# Mutating a minibinder against a Burkholderia lytic transglycosylase domain protein

The target is a lytic transglycosylase domain-containing protein from the Burkholderia cepacia complex. The site is a largely helical surface where aromatic and aliphatic side chains lie among histidines and positively charged residues.

Target sequence: MWIRFLSVWLTATFLVVQPRAALADCFDDAASFHHVNPVILRAIAIVESGGKTDATNRNSNGSVDYGMMQINSIHLPSLARYGIGKADLYNGCKSVYLGAWILRRSIDRYGNTWEAVGTYNSSTPVYRDRYAAKIKAMVNRLLTQGNGDQK

Starting minibinder, 69 residues: MSEEFLDRFLMAVSIILGQGPNPSESSIKALEKLMKEAESLSPEDRERVKRKARRAFGNNPRVRKRLGL

Folding the sequences together gives this model.
Amino acid sequence: MWIRFLSVWLTATFLVVQPRAALADCFDDAASFHHVNPVILRAIAIVESGGKTDATNRNSNGSVDYGMMQINSIHLPSLARYGIGKADLYNGCKSVYLGAWILRRSIDRYGNTWEAVGTYNSSTPVYRDRYAAKIKAMVNRLLTQGNGDQK
Amino acid sequence: MSEEFLDRFLMAVSIILGQGPNPSESSIKALEKLMKEAESLSPEDRERVKRKARRAFGNNPRVRKRLGL
């Protein structure tokens, strides 16, 4: 008599795990492609949206930030040339790749500095530096708490 | 290579990668156009662009074939 229940159970477990692994791969893959720090990229996602893909926030200048990485509406005209609209900015993996691209632009312009990280949010010095401090604090949390089993 | 060209190239690649295994025809065509623009770059910069594209699409032979990689 064969054990058919074990086979079904293992198959179902595989299906549940795969979608989560795919999103985690997007952070590492996007960071690797753009040569940016993946921990900084994850910290941005947490600070911007708590990691939620459905976030929407209006800025004081009338622009809107969309999705997990809070991609600003100023990018929509450029994205439209590639067939990418507002709805795509709520997709987690698309949001991560675009956020990594924005972060890479800042690093290319200002160097590998916390000032460059701050420009992800604003070029205005007071807001830039405040944001950089928030991301730095979150990076430190992730590096010290990300191992749940730390020595 | 100009910062503006690199910025457009990296955006175009990011758009394709963010779509997963079946990127839209419009996003592929936009990158093809940029790859043709890259032919006027210095030999060093052309190779940098090609290397970044090969690394990005290592797991997508259809996109690599479209780009001549």

All structures and outcomes here come from computational prediction of the interface, not from measurement.

In the starting model, binder helix 1 lies across the site, meeting target residues that include Phe33, His34, Tyr82, Tyr97 and Trp101. Helix 2 touches target Tyr82, and helix 3 touches target Phe33. Each mutant is made from, and compared with, the parent sequence, meaning the best design so far.

## Ser14→Asn

Which direction does predicted affinity for the target move with Ser14→Asn?

Prediction: Sharply downward. In binder helix 1, Ser14 hydrogen-bonds to target His34 and rests against target Tyr97. With asparagine, the binder has no reliable modelled placement. An amide can also form hydrogen bonds, so the likely problem is fitting a larger polar group into this space. Ser14 stays.

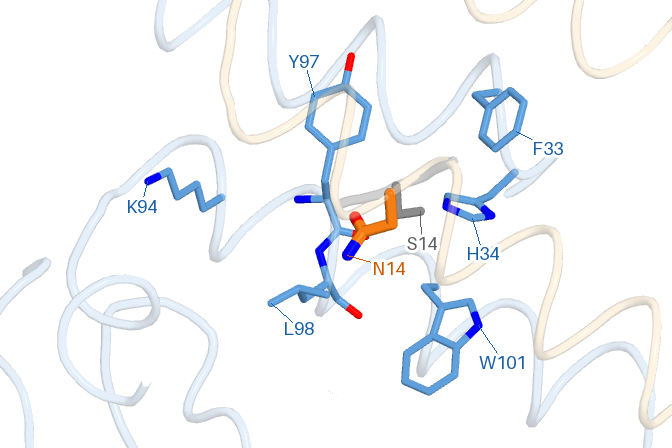
Ser14→Asn overlaid on the parent's pose, with the old side chain gray, the new one orange, and target residues including His34 and Tyr97 blue. Each close-up shows one of several predicted models, with close polar atoms joined by dashes; a bond that most other predictions lack is treated as absent in the text.

## Leu10→Met

What verdict would you give Leu10→Met for modelled binding?

Prediction: Favourable; computed binding goes up. Leu10, in binder helix 1, contacts target Phe33. Methionine keeps that contact and also reaches target His34, suggesting that a flexible, unbranched hydrophobic chain follows this aromatic surface better. This mutant becomes the parent sequence.

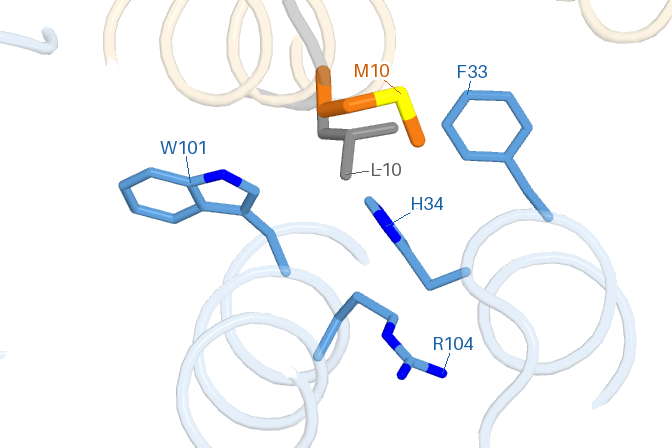
Leu10→Met beside target Phe33, His34, Trp101 and Arg104.

## Gln19→Leu

Is predicted binding preserved, improved, or reduced following Gln19→Leu?

Prediction: Greatly reduced. Gln19, in binder helix 1, lies against target Lys94, while the leucine mutant yields no trustworthy complex. A nonpolar side chain may be poorly suited to a position beside a charged lysine, although that one contact hardly explains so large an effect. Gln19 is retained.

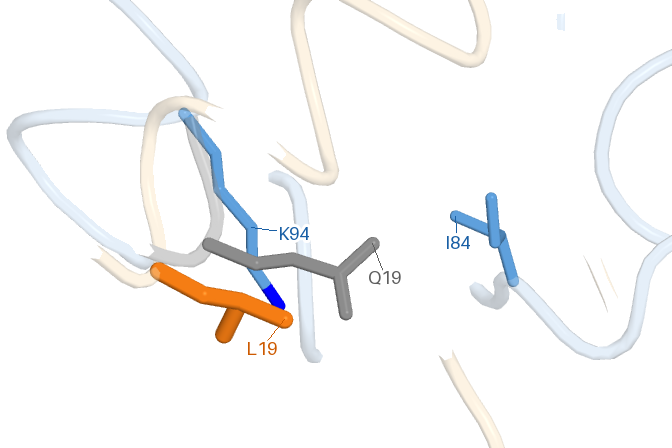
Gln19→Leu with target Ile84 and Lys94.

## Leu17→Trp

Should the Leu17→Trp mutant be considered a downgrade from the parent sequence?

Prediction: Yes, a large downgrade. Leu17, in binder helix 1, sits against the rings of target Phe33 and Tyr97. With tryptophan, the binder's position becomes uncertain. Aromatic neighbours can welcome another ring, but the broad, rigid indole probably cannot fit here. The mutation is dropped.

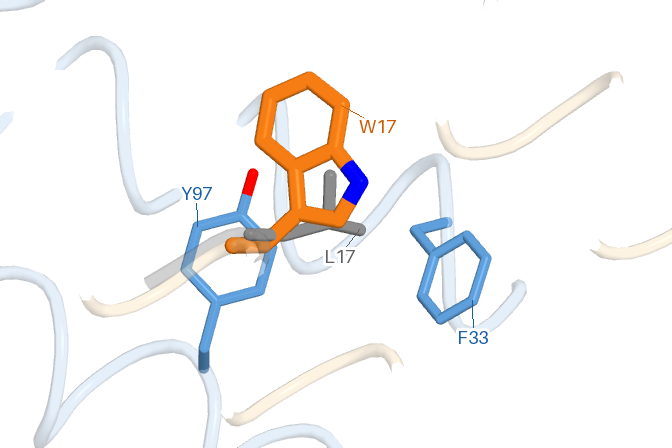
Leu17→Trp overlaid on the parent's pose, with target Phe33 and Tyr97.

## Leu34→Tyr

Which way does computed affinity move with Leu34→Tyr?

Prediction: Downward. Leu34, in binder helix 2, only grazes target Tyr82. The new tyrosine packs against that residue and hydrogen-bonds to it. However, binder Met11 loses its own contact with Tyr82, and binder Arg8 comes close to the like-charged target Arg81. Accommodating the new hydrogen bond may cost more than it returns. The parent sequence is unchanged.

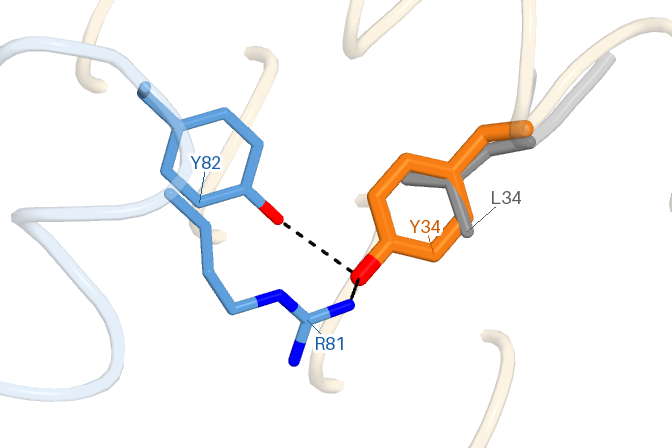
Leu34→Tyr near target Arg81 and Tyr82.

## Ser14→Asp

How would you judge Ser14→Asp for predicted binding?

Prediction: Very unfavourable; modelled binding falls steeply. Binder Ser14 hydrogen-bonds to target His34, and replacing it again leaves no dependable bound arrangement. Aspartate and asparagine have similar shapes, which points to a shared problem of size. Burying a charge beside target Tyr97 and Leu98 could add a further penalty. Serine is kept.

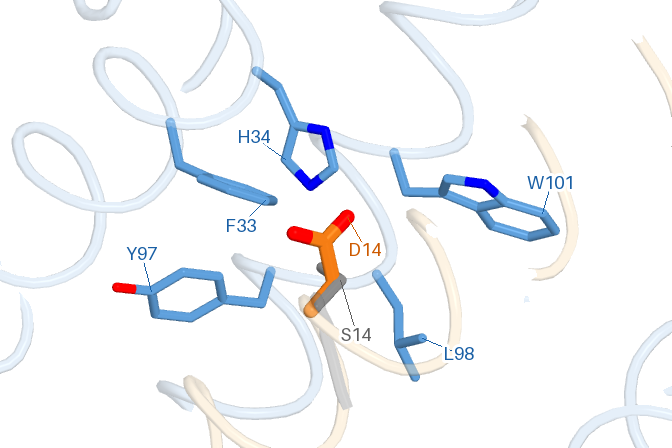
Ser14→Asp overlaid on the parent's pose, among target Phe33, His34, Tyr97, Leu98 and Trp101.

## Ser27→Asp

Does Ser27→Asp preserve, improve, or reduce modelled binding?

Prediction: It improves it greatly. Ser27, in binder helix 2, just brushes target Tyr82, and aspartate makes no consistent target contact. Elsewhere, binder Arg8 gains packing against target Ser78 and a hydrogen bond to target Tyr82, though it also nears the positive target Arg81. Binder Asp7 loses packing against target Trp101, and binder Met11 loses its contacts with target Ser78 and Tyr82.

These contacts do not clearly explain the gain. The added negative charge may complement the site's basic residues, or stabilise the beginning of helix 2. This mutant becomes the parent sequence.

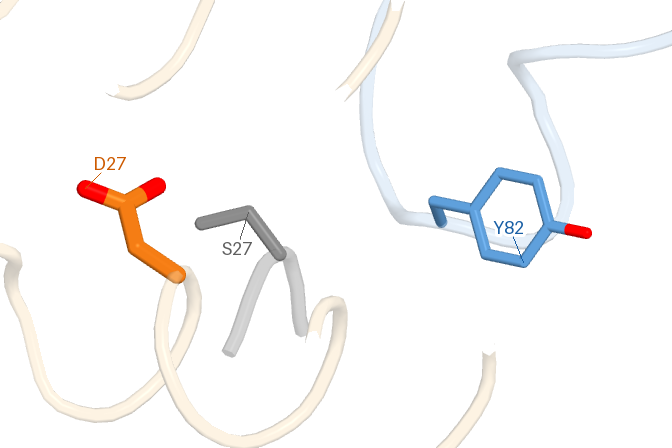
Ser27→Asp with target Tyr82.

## Leu17→Lys

Would you count Leu17→Lys as a downgrade from the parent sequence?

Prediction: No, an upgrade. Like leucine, binder Lys17 lies against target Phe33 and Tyr97, while binder Met10 loses its contact with Phe33. Lysine's slender hydrocarbon stem plausibly supplies the packing, leaving its charged tip free to reach water or interact with an aromatic face. Lys17 is carried forward with Met10 and Asp27.

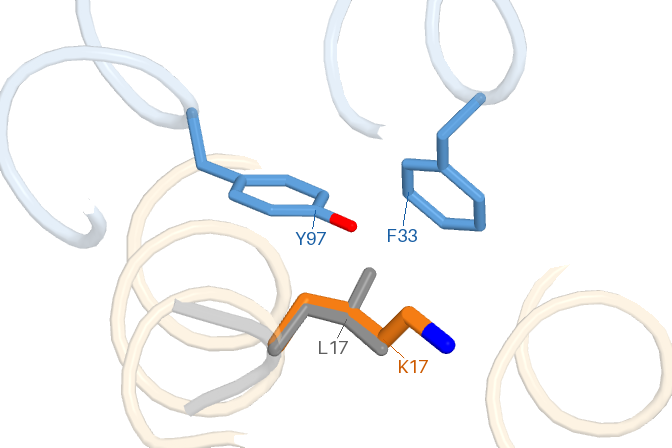
Leu17→Lys beside target Phe33 and Tyr97.

## Leu34→Phe

In which direction does Leu34→Phe shift the expected affinity?

Prediction: Neither; it stays about level. In this parent sequence, binder Leu34 packs against target Tyr82, and phenylalanine does likewise. Binder Arg8 loses both its hydrogen bond and its packing with Tyr82. A ring thus seems tolerable, and tyrosine's hydroxyl may have been the earlier difficulty, though the two mutants had different parents. Leu34 stays.

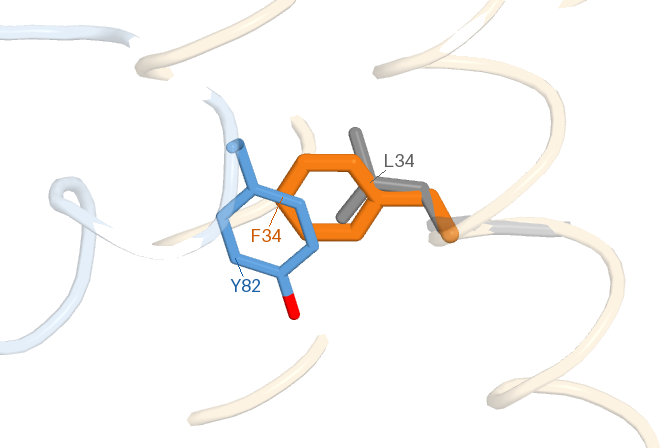
Leu34→Phe next to target Tyr82.

## Gln19→Ser

What is your verdict on Gln19→Ser for computed binding?

Prediction: Neutral; predicted binding is essentially flat. Binder Gln19 now hydrogen-bonds to target Lys94 as well as lying against it, whereas the shorter serine scarcely reaches it. That bond appears dispensable. Taken with the leucine mutant, this suggests that polarity matters more here than a particular contact. The mutation is not adopted.

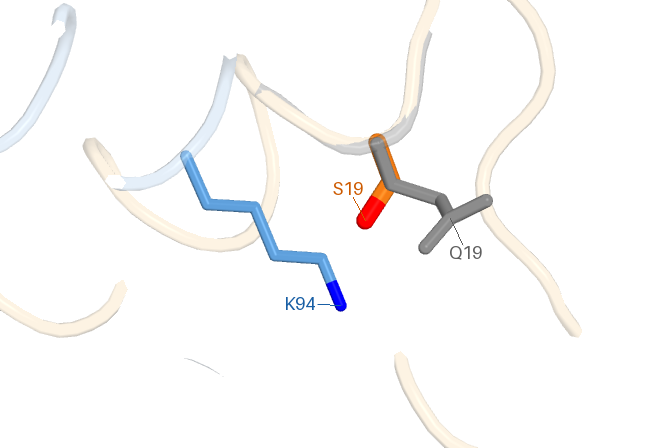
Gln19→Ser with target Lys94.

## Ala56→Met

Is expected binding preserved, improved, or reduced after Ala56→Met?

Prediction: Reduced. At this position in binder helix 3, both alanine and methionine contact target Phe33. In the mutant, however, neighbouring binder Arg55 loses its hydrogen bonds to the backbone of target Ser32 and Phe33, along with its packing against Phe33. The longer side chain probably holds that arginine away from its partners. Ala56 remains.

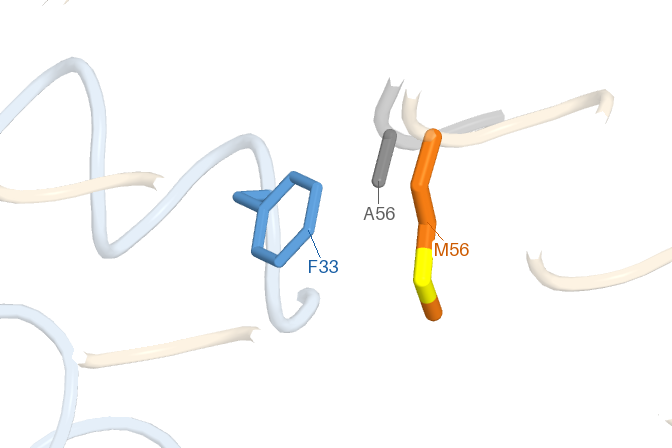
Ala56→Met beside target Phe33.

## Ile15→Asp

Is the Ile15→Asp mutant a step down from the parent sequence?

Prediction: Yes, a large one. Ile15, in binder helix 1, nestles among target Ile84, Asp88, Lys94 and Leu98. No convincing complex emerges with aspartate. The mutation likely removes hydrophobic packing while placing a negative charge near target Asp88, costs that the nearby lysine apparently cannot offset. Ile15 is retained.

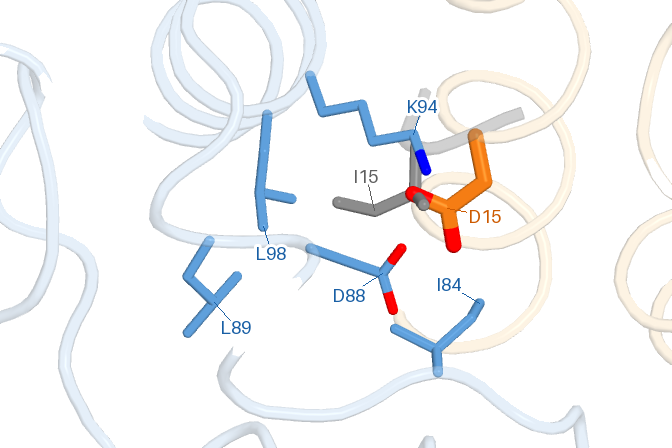
Ile15→Asp overlaid on the parent's pose, among target Ile84, Asp88, Leu89, Lys94 and Leu98.

## Ile15→Met

Where does modelled affinity go with Ile15→Met?

Prediction: Downward. Methionine keeps isoleucine's partners and additionally reaches target Leu89. Binder Met10 regains contact with target Phe33, while binder Lys33 loses contact with target Arg81. The contacts alone do not account for the decline. Isoleucine's compact, branched shape may fit better and sacrifice less freedom of movement. The parent sequence stands.

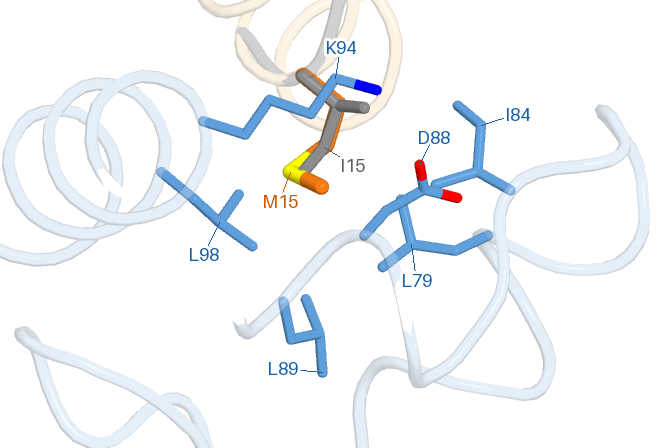
Ile15→Met among target Leu79, Ile84, Asp88, Leu89, Lys94 and Leu98.

## Lys17→Ala

What verdict does Lys17→Ala earn for predicted binding?

Prediction: Strongly unfavourable; computed binding drops a long way. Binder Lys17 spans target Phe33 and Tyr97, and the alanine mutant cannot be placed with confidence. Alanine suits a helix, but its methyl group is probably too short to cover those rings. With tryptophan also disfavoured, the position seems to need reach without great bulk. Lys17 stays.

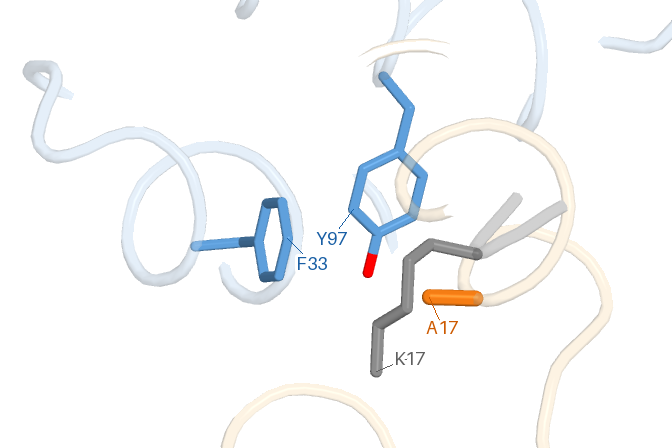
Lys17→Ala with target Phe33 and Tyr97.

## Glu37→Gln

Following Glu37→Gln, is computed binding preserved, improved, or reduced?

Prediction: Much reduced. Glu37, in binder helix 2, forms a salt bridge with target Arg81 and both hydrogen-bonds to and packs against target Tyr82. Glutamine makes only glancing contact with either. Because the two side chains are similar in size, the lost charge is the likely cause.

Helix 1 contacts change too. Binder Asp7 loses its hydrogen bond to target Trp101 and its packing against target Arg105, and binder Arg8 loses packing against target Tyr82. New contacts from binder Met10 to target Phe33 and binder Met11 to target Trp101 do not compensate. Glu37 is kept.

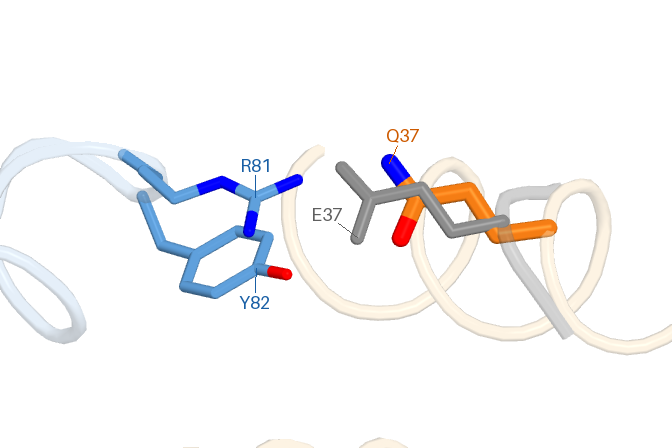
Glu37→Gln near target Arg81 and Tyr82.

## Gln19→Asp

Should Gln19→Asp be regarded as a downgrade from the parent sequence?

Prediction: No, essentially a lateral move. Binder Gln19 hydrogen-bonds to and rests against target Lys94, and aspartate exchanges those contacts for a salt bridge. The attraction may be offset by the cost of drawing charged groups out of water. As with serine, a polar replacement is tolerated without clear benefit, so Gln19 remains.

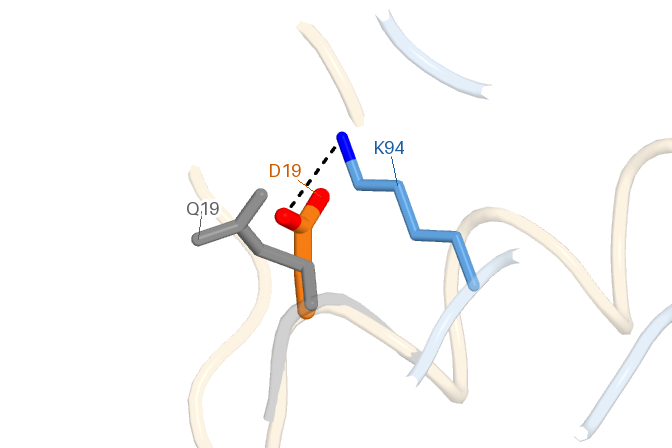
Gln19→Asp beside target Lys94.

## The resulting design

The best design overall carries Leu10→Met, Leu17→Lys and Ser27→Asp. It is predicted to bind far better than the starting minibinder, and its interface is modelled with confidence.

Final sequence: MSEEFLDRFMMAVSIIKGQGPNPSESDIKALEKLMKEAESLSPEDRERVKRKARRAFGNNPRVRKRLGL

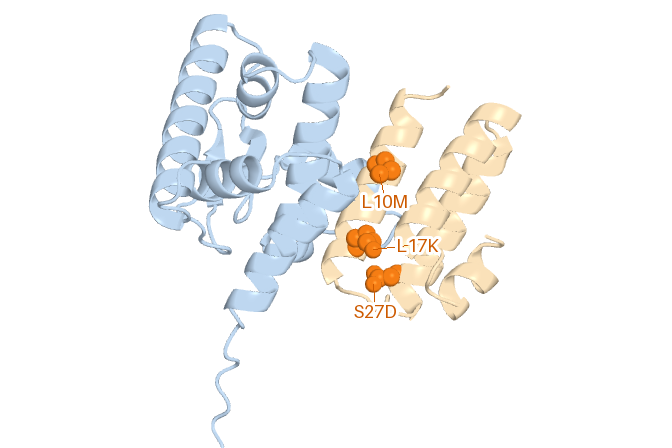
The whole final complex, with the target pale blue, the binder pale orange, and side chains that differ from the start as orange spheres.

## What this target wants from a binder

Binder helix 1 carries most of the interface. The predictions favour a small serine at 14 for target His34, and a branched, hydrophobic isoleucine at 15 against target Ile84 and Leu98. At 17 they favour a long, slender chain across target Phe33 and Tyr97, with lysine the best of those tried. Methionine is preferred to leucine at 10, where it ends up against target Trp101. Binder Asp7 pairs with target Arg105, though no mutant tests that position.

In helix 2, the predictions favour negative charge. Binder Glu37 engages target Arg81 and Tyr82 directly, while binder Asp27 appears to help indirectly. In helix 3, a small Ala56 seems to leave room for binder Arg55 to reach the target backbone. Binder position 19 accepts glutamine, serine or aspartate, and position 34 accepts leucine or phenylalanine.

In the binder, the predictions argue against larger polar groups at 14, aspartate or methionine at 15, and very small or very bulky residues at 17. They also disfavour leucine at 19, tyrosine at 34, removing the charge at 37, and a long side chain at 56.